# A nanobody against the endoribonuclease YbeY

An aspartate sat on a strand of YbeY, its negative charge close to a patch of phenylalanine, leucine and valine side chains. That patch and an acidic, proline-rich loop beside it made up the site approached by a nanobody against this bacterial endoribonuclease. Every structure and binding outcome here came from computer prediction, and none was measured in the lab.

The target sequence: MTRPIVLHHTPGCGTAAEADAAVRALAGAMDALGIDAAAEVALVLTDDAELRRLNLAFRGLDKPTDVLSFPSDPDDLPPGEPPYLGDIVISVAYAAAGAAQAGHPLARELCLLAVHGLLHLVGHEDASEAGAEAMRRLEVELGVRAAEDG

The starting nanobody: QVQLVESGGGLVQAGGSLRLSCAASGRTSSTDAYGWFRQAPGKERESVAAIRRRSTFAHYADSVKGRFTISRDNSKNTVYLQMNSLKPEDTAVYYCAATDRLFAYDPEEFDYWGQGTQVTVSS

Predicted structure:
């Protein structure tokens, strides 16, 4: 079954194959988390300038970031339409730098960031150390983060 | 494909309040954002506020922050602009607009426009 993931892919921000990998990882994570099959999510692959603009315009923070999540308001969704989780917005340039630093392909980094954004849409937080650890564990379980050596 | 009709404009004294409404019809399910814009005589059209159709994330121009609130009622396909603490410099024709672009708030990003409603704030 095809999940309603709406891709917004800015020209020049990663290849179509890299975007498709992120969409598949996001779909797989939504399946593993038991998210309503009808629930829509927007995945936006764009640049640093756009994330800085959105962070400032809608969050009041003027700084670059690799991923932003904008949850829906479930109490105010349009009647008669499918559920909407919200938007995941990724800077591909920021992700490419992170992928290079980590020594893995951009496609893998985009998969990680897409799933990370999904976890925020469904209510996880990583502001606390406990929340960050819980999110990292989920990302390992969802197949987008390598398990730590231990 | 989306029609927009503004109402609620009028004459108000400085410090007063008005609530603008924008009724949307047509293919509203394809819309991702609504916005309020204004144009004073001799000036270019400028952003006032924008809101996502399926969330409460909103953007406000610096000149209206804390005084104006954009909202919507998706059951009525209606967008509102609550304008408080009005100043003479808020005098303008106010336009409602819609777009299918995510996170839009600049006029260039909006495709469908209403006819406008006049707001006049006297000193």
């Amino acid at each position: 079954m095809t999940r309603p993931i709406v891709l917004h892919h800015t020209p020049g921000c990663g290849t179509a194959a890299e975007a498709d990998a992120a969409v598949r990882a996001l779909a797989g994570a939504m399946d593993a988390l038991g998210i309503d099959a009808a629930a829509e999510v927007a995945l936006v692959l764009t640049d640093d300038a756009e994330l800085r603009r959105l962070n400032l315009a809608f969050r009041g923070l003027d700084k670059p970031t690799d991923v932003l999540s904008f949850p829906s308001d479930p109490d105010d969704l349009p009647p008669g339409e499918p559920p909407y989780l919200g938007d995941i917005v990724i800077s591909v340039a920021y992700a490419a730098a992170g992928a290079a630093q980590a020594g893995h392909p951009l496609a893998r980094e985009l998969c990680l960031l897409a799933v990370h954004g999904l976890l925020h849409l469904v209510g996880h937080e990583d502001a606390s150390e406990a929340g960050a650890e819980a999110m990292r564990r989920l990302e390992v379980e969802l197949g987008v983060r390598a398990a730590e050596d231990g | 494909q989306v029609q927009l009709v503004e109402s609620g404009g009028g004459l108000v004294q400085a410090g007063g309040s008005l609530r603008l409404s924008c009724a949307a019809s047509g293919r509203t399910s394809s819309t991702d954002a609504y916005g309020w814009f204004r144009q004073a005589p001799g000036k270019e059209r400028e952003s006032v506020a924008a809101i996502r159709r399926r969330s409460t994330f909103a953007h406000y121009a610096d000149s209206v922050k804390g005084r104006f609130t954009i909202s919507r009622d998706n059951s009525k396909n209606t967008v509102y602009l609550q304008m408080n603490s009005l100043k003479p410099e808020d005098t303008a024709v106010y336009y409602c607009a819609a777009t299918d672009r995510l996170f839009a708030y600049d006029p260039e990003e909006f495709d469908y426009w209403g006819q406008g409603t006049q707001v006049t704030v006297s000193s």

Residues are numbered sequentially along each chain, without an antibody numbering scheme. Each mutant was made from, and compared with, the working design, meaning the best one up to that point.

## The hydrophobic patch and its rim

The first substitution was phenylalanine 103 to tyrosine, in the binder's CDR3 loop. Phe103 lay against the target's Leu54, Phe58, Phe70, Asp87 and Val89. In the prediction, the mutant behaved as a compromised binder. The tyrosine hydrogen-bonded to Asp87 but lost touch with both target phenylalanines, so the polar bond probably did not repay the lost packing.

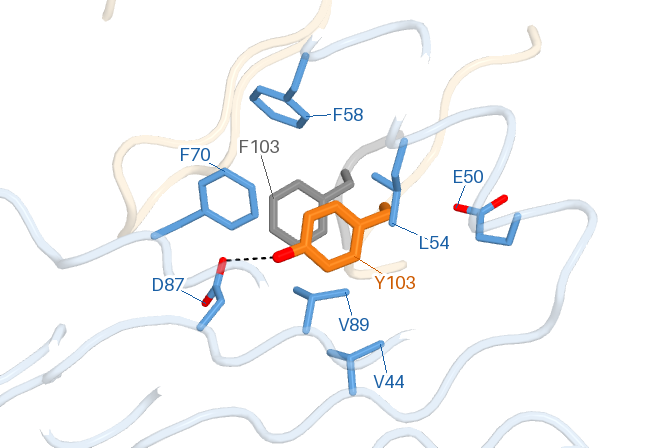
Phenylalanine 103 to tyrosine near the target's Leu54, Phe58, Phe70, Asp87 and Val89, with the old side chain gray, the new one orange and target residues blue. Only one of the repeated predictions is pictured each time, with dashes for its possible hydrogen bonds; a bond that most other predictions lack is treated as absent in the text.

In CDR2, histidine 59 to serine replaced a ring that rested on the target's helical Ala57 and Phe58. The computed result was a setback. Ser59 found no lasting contact and the nanobody shifted, suggesting that the histidine had helped seat it against the helix.

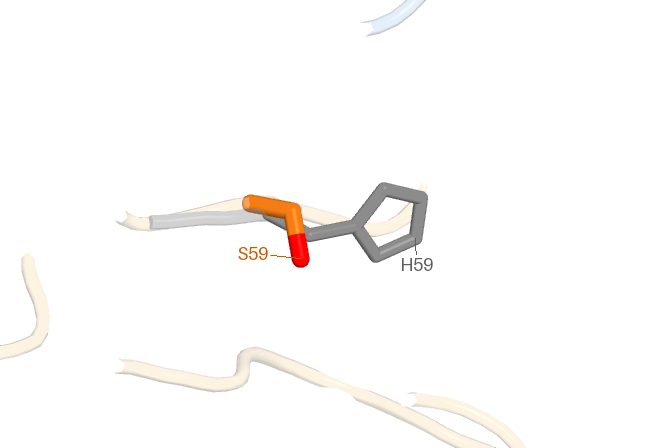
Histidine 59 to serine, with the old binder laid onto the new pose and no target residue close enough to draw.

## CDR2 along the acidic loop

Serine 55 to tyrosine changed a binder residue that only grazed the target's Pro71, Ser72 and Asp73. When binding was modelled, the substitution hurt it badly. No reliable pose emerged, perhaps because the ring had no room there.

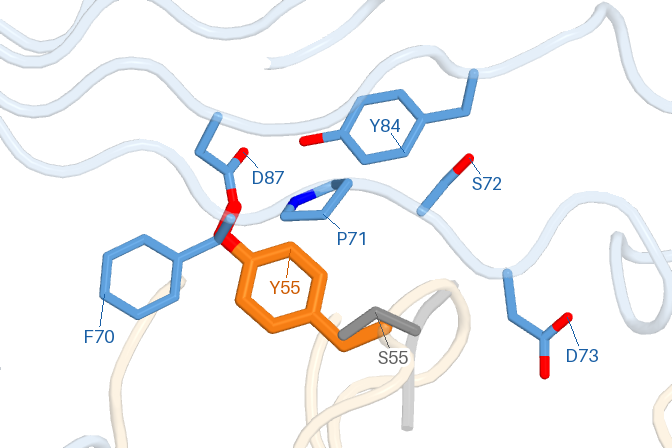
Serine 55 to tyrosine, with the target's Phe70, Pro71, Ser72, Asp73, Tyr84 and Asp87.

The binder's Arg53 formed a salt bridge with the target's Glu81. What arginine 53 to methionine produced was much weaker predicted binding. Methionine merely brushed the target's Asp76 and Pro78. It kept a long side chain but lacked the positive charge, which likely mattered beside so acidic a loop.

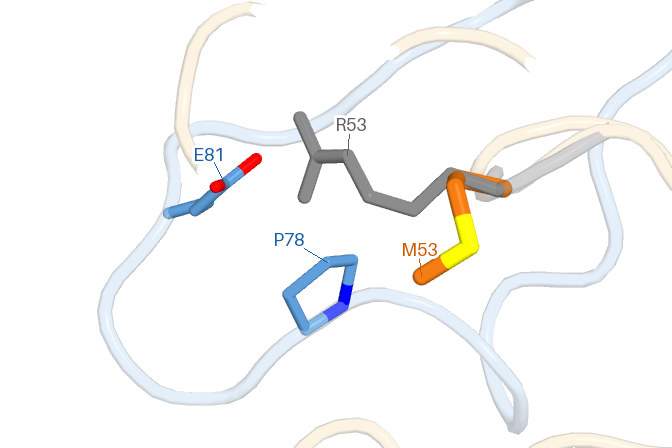
Arginine 53 to methionine, with the target's Pro78 and Glu81.

Arginine 53 to proline altered the same partner of Glu81 and seemed, in the model, to hurt binding. Proline held no steady contact, and the binder's framework Arg72 also lost its salt bridge to the target's Asp76. The missing charge was again a plausible cause, though the contacts did not explain why methionine fared worse.

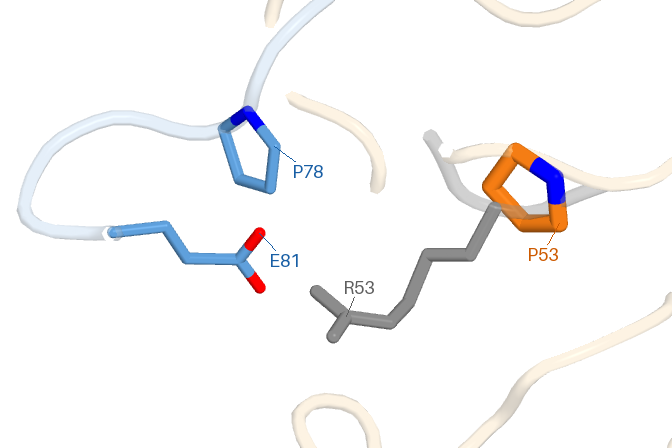
Arginine 53 to proline, with the target's Pro78 and Glu81.

Threonine 56 to serine trimmed a methyl group from a binder residue packed against the target's Asp73. This mutant behaved as an improved binder in the prediction and became the working design. Ser56 hydrogen-bonded to Asp73, and the binder's Arg54 made a backbone-to-backbone bond with that same aspartate. The smaller side chain may have let CDR2 settle closer to the loop.

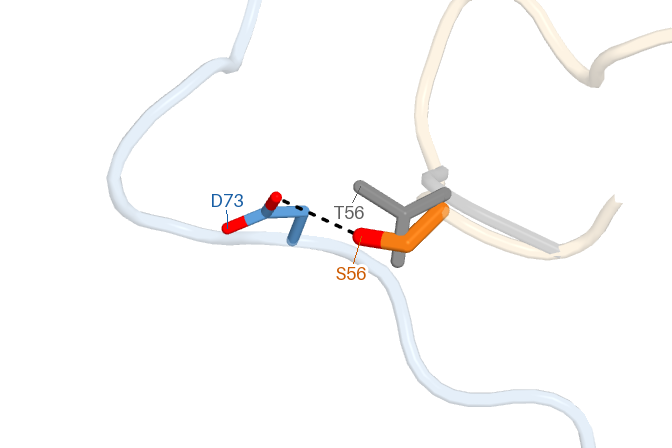
Threonine 56 to serine, beside the target's Asp73.

## The helix face and the edge of the site

Alanine 58 to threonine changed a CDR2 residue in only faint contact with the target's Ala57 and Phe58. The computed verdict was an improvement, and Thr58 was carried forward alongside Ser56.

The threonine's own contacts stayed just as faint, but others rearranged. The binder's Arg52 gained a hydrogen bond to the target's Tyr84. The binder's Arg54 traded its backbone bond with Asp73 for a salt bridge to Glu81 and a hydrogen bond to the backbone of Pro82. The benefit was probably indirect, perhaps through threonine's preference for an extended backbone.

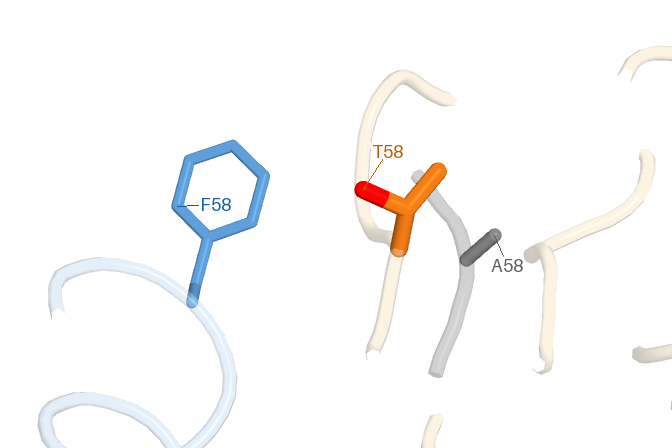
Alanine 58 to threonine, beside the target's Phe58.

Tyrosine 105 to asparagine removed a CDR3 ring that lay on the target's Arg53 and Ala57. Evaluated in the model, it hurt binding. Asn105 hardly reached that arginine, and the binder's Phe57 lost contact with the target's Phe58. A short amide apparently could not cover the helix as the broad ring had.

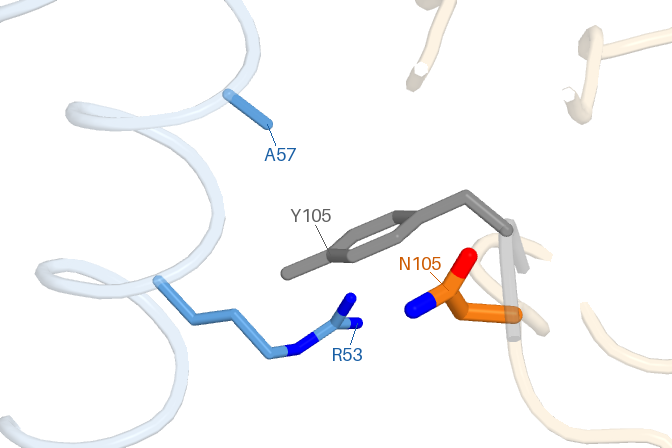
Tyrosine 105 to asparagine, with the target's Arg53 and Ala57.

In CDR1, the binder's Ser29 just skimmed the target's Glu81. Serine 29 to alanine left predicted binding essentially unaltered, and the working design kept its serine. Alanine was equally peripheral, so the hydroxyl had probably contributed little.

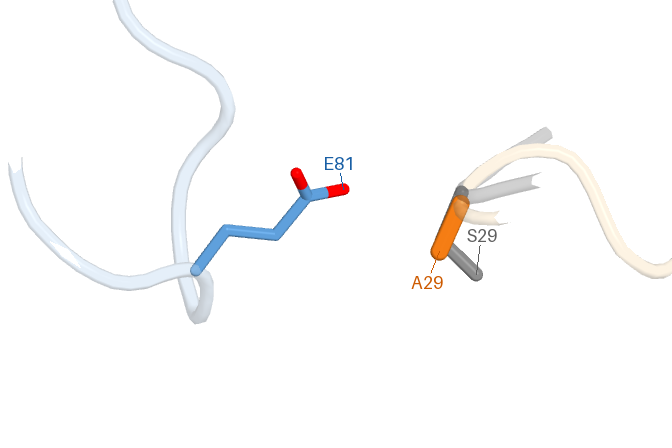
Serine 29 to alanine, near the target's Glu81.

## Around the target's Phe70 and Asp87

Serine 55 to isoleucine revisited a binder residue that by now packed against the target's Phe70 and hydrogen-bonded to Asp87. The prediction was that it hurt binding severely. Ile55 touched Phe70, Ser72 and Tyr84 but could not bond to Asp87, and the bonds that the binder's Arg52 and Arg54 had gained with Thr58 disappeared. Its bulk likely disturbed the fit of CDR2.

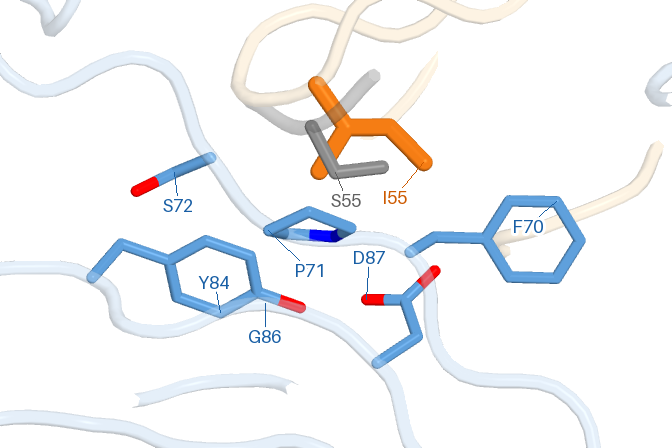
Serine 55 to isoleucine, with the target's Phe70, Ser72, Tyr84 and Asp87.

Serine 55 to tryptophan replaced the same neighbor of Phe70 and Asp87. The modelled mutant behaved as a heavily compromised binder, with no dependable pose. Tyrosine, isoleucine and tryptophan all being larger than serine, a cramped space was the simplest explanation.

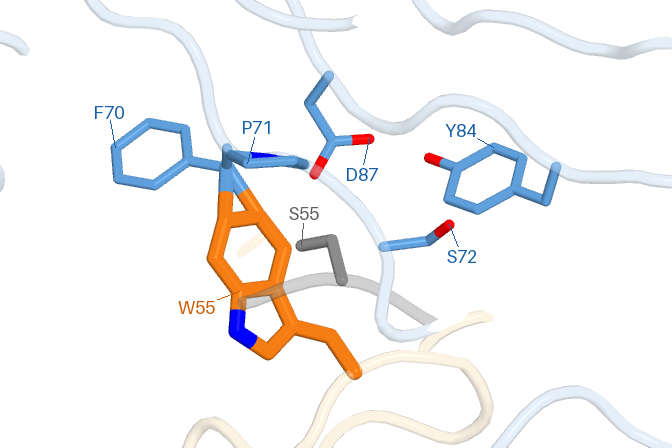
Serine 55 to tryptophan, with the target's Phe70, Pro71, Ser72, Tyr84 and Asp87.

Phenylalanine 57 to tyrosine added a hydroxyl to a binder ring nestled against the target's Leu54, Ala57, Phe58 and Phe70. In sum, it was predicted to be a neutral change, and it was not kept. Tyr57 retained those partners, although the binder's Tyr105 lost its packing on the helix. Unlike position 103, this one seemed to accommodate a hydroxyl.

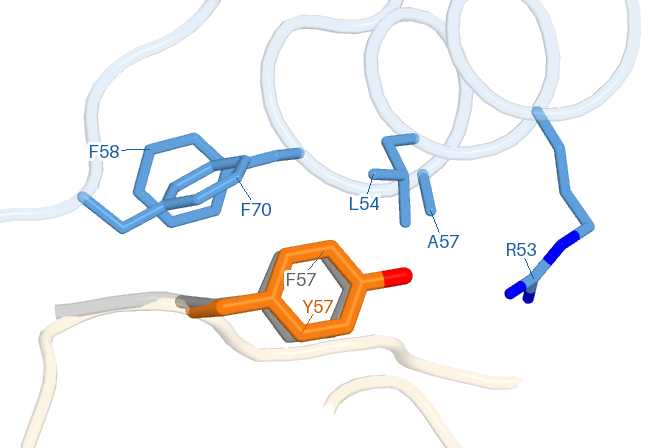
Phenylalanine 57 to tyrosine, with the target's Leu54, Ala57, Phe58 and Phe70.

The binder's Phe103 now packed against the target's Leu54, Phe70, Asp87 and Val89, while its backbone hydrogen-bonded to the target's Arg53. Phenylalanine 103 to proline greatly hurt computed binding. Proline gave up all of these and rested on the target's Glu50 instead. As with tyrosine, lost packing in the hydrophobic patch was a likely cause, and proline may also have bent CDR3.

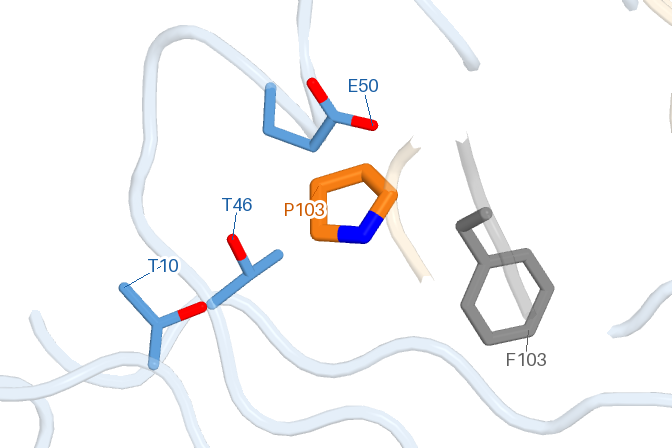
Phenylalanine 103 to proline, with the old binder laid onto the new pose and the target's Thr10, Thr46 and Glu50 drawn.

Phenylalanine 57 to proline replaced the other binder ring on the patch, the one against Leu54, Ala57, Phe58 and Phe70. It produced far weaker predicted binding. Pro57 reached only the target's phenylalanines, and the binder's Arg54 lost its bonds to Glu81 and Pro82. Since tyrosine was tolerated, the position appeared to need an aromatic ring's reach, a backbone free of proline's constraint, or both.

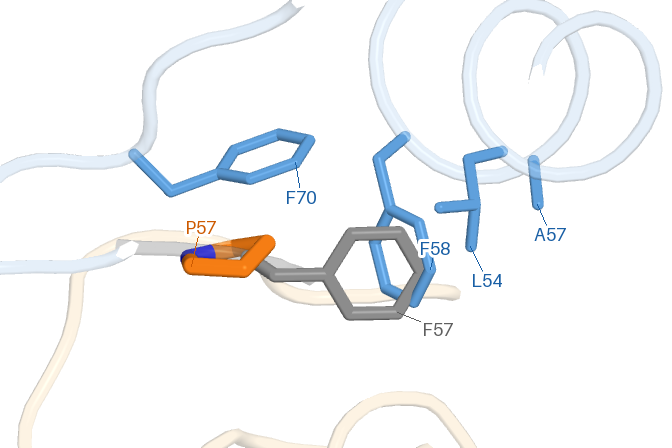
Phenylalanine 57 to proline, with the target's Leu54, Ala57, Phe58 and Phe70.

## The outer flanks of CDR2 and CDR3

Arginine 53 to glutamine put a neutral amide in place of the binder's salt bridge partner for Glu81. By the model's account, it seemed to hurt binding. Gln53 leaned on the target's Pro78 instead. As with methionine and proline, the result pointed to a need for positive charge.

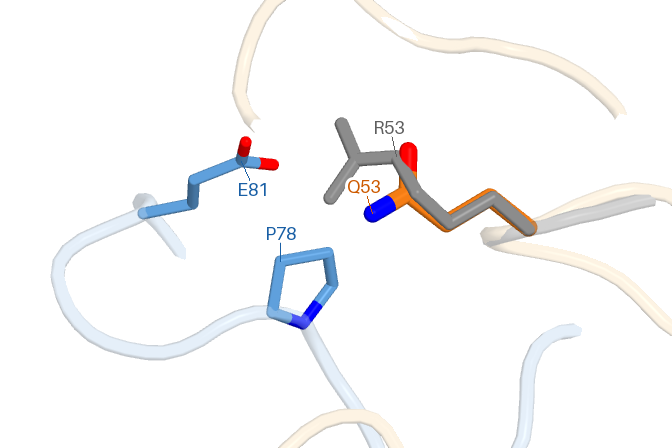
Arginine 53 to glutamine, with the target's Pro78 and Glu81.

Proline 107 to valine changed a CDR3 residue with no consistent target contact. The mutant was predicted to behave much like the working design and was not adopted. Valine also stayed clear of the target, which probably explained the indifference.

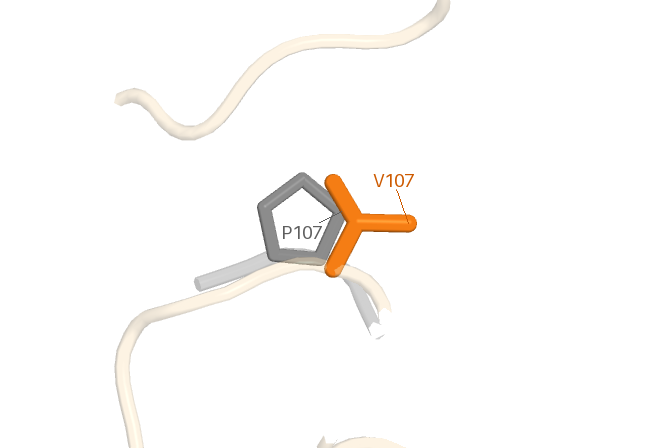
Proline 107 to valine, with no target residue close enough to draw.

## What the predictions favor at this site

The best design combined threonine 56 to serine with alanine 58 to threonine. It was predicted to bind far better than the starting nanobody, with a confidently modelled interface.

Its sequence: QVQLVESGGGLVQAGGSLRLSCAASGRTSSTDAYGWFRQAPGKERESVAAIRRRSSFTHYADSVKGRFTISRDNSKNTVYLQMNSLKPEDTAVYYCAATDRLFAYDPEEFDYWGQGTQVTVSS

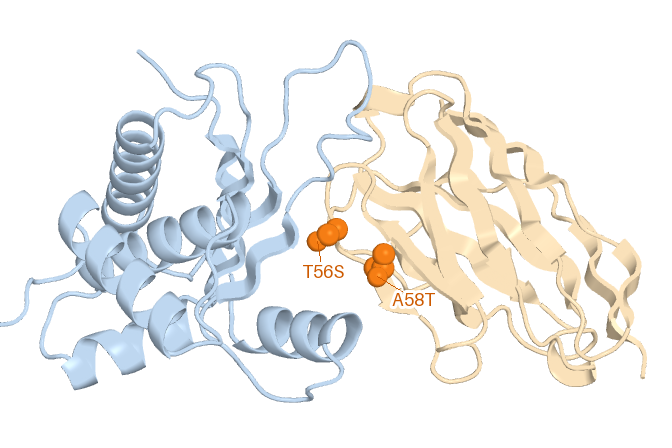
The whole final complex, with the target pale blue, the binder pale orange and the side chains that differ from the start as orange spheres.

On the target's hydrophobic patch and helix, the predictions favored rings: phenylalanine at binder position 103, phenylalanine or tyrosine at 57, histidine at 59 and tyrosine at 105. Toward the acidic residues they favored positive charge, with the binder's Arg53 facing Glu81. The binder's Arg52, Arg54 and Arg72 also formed salt bridges, to Asp87, to Glu40 and Glu81, and to Asp76 respectively, though they were never substituted.

Within CDR2, the predictions preferred small hydroxyl-bearing residues: Ser55 bonded to the target's Asp87, Ser56 finally lying along the target's Pro71, and Thr58 apparently helping indirectly. Binder positions 29 and 107 tolerated the substitutions tried. The changes to avoid, on these predictions, were bulk at 55, a neutral residue at 53, proline at 57 or 103, a hydroxyl on the ring at 103, and short polar side chains at 59 or 105.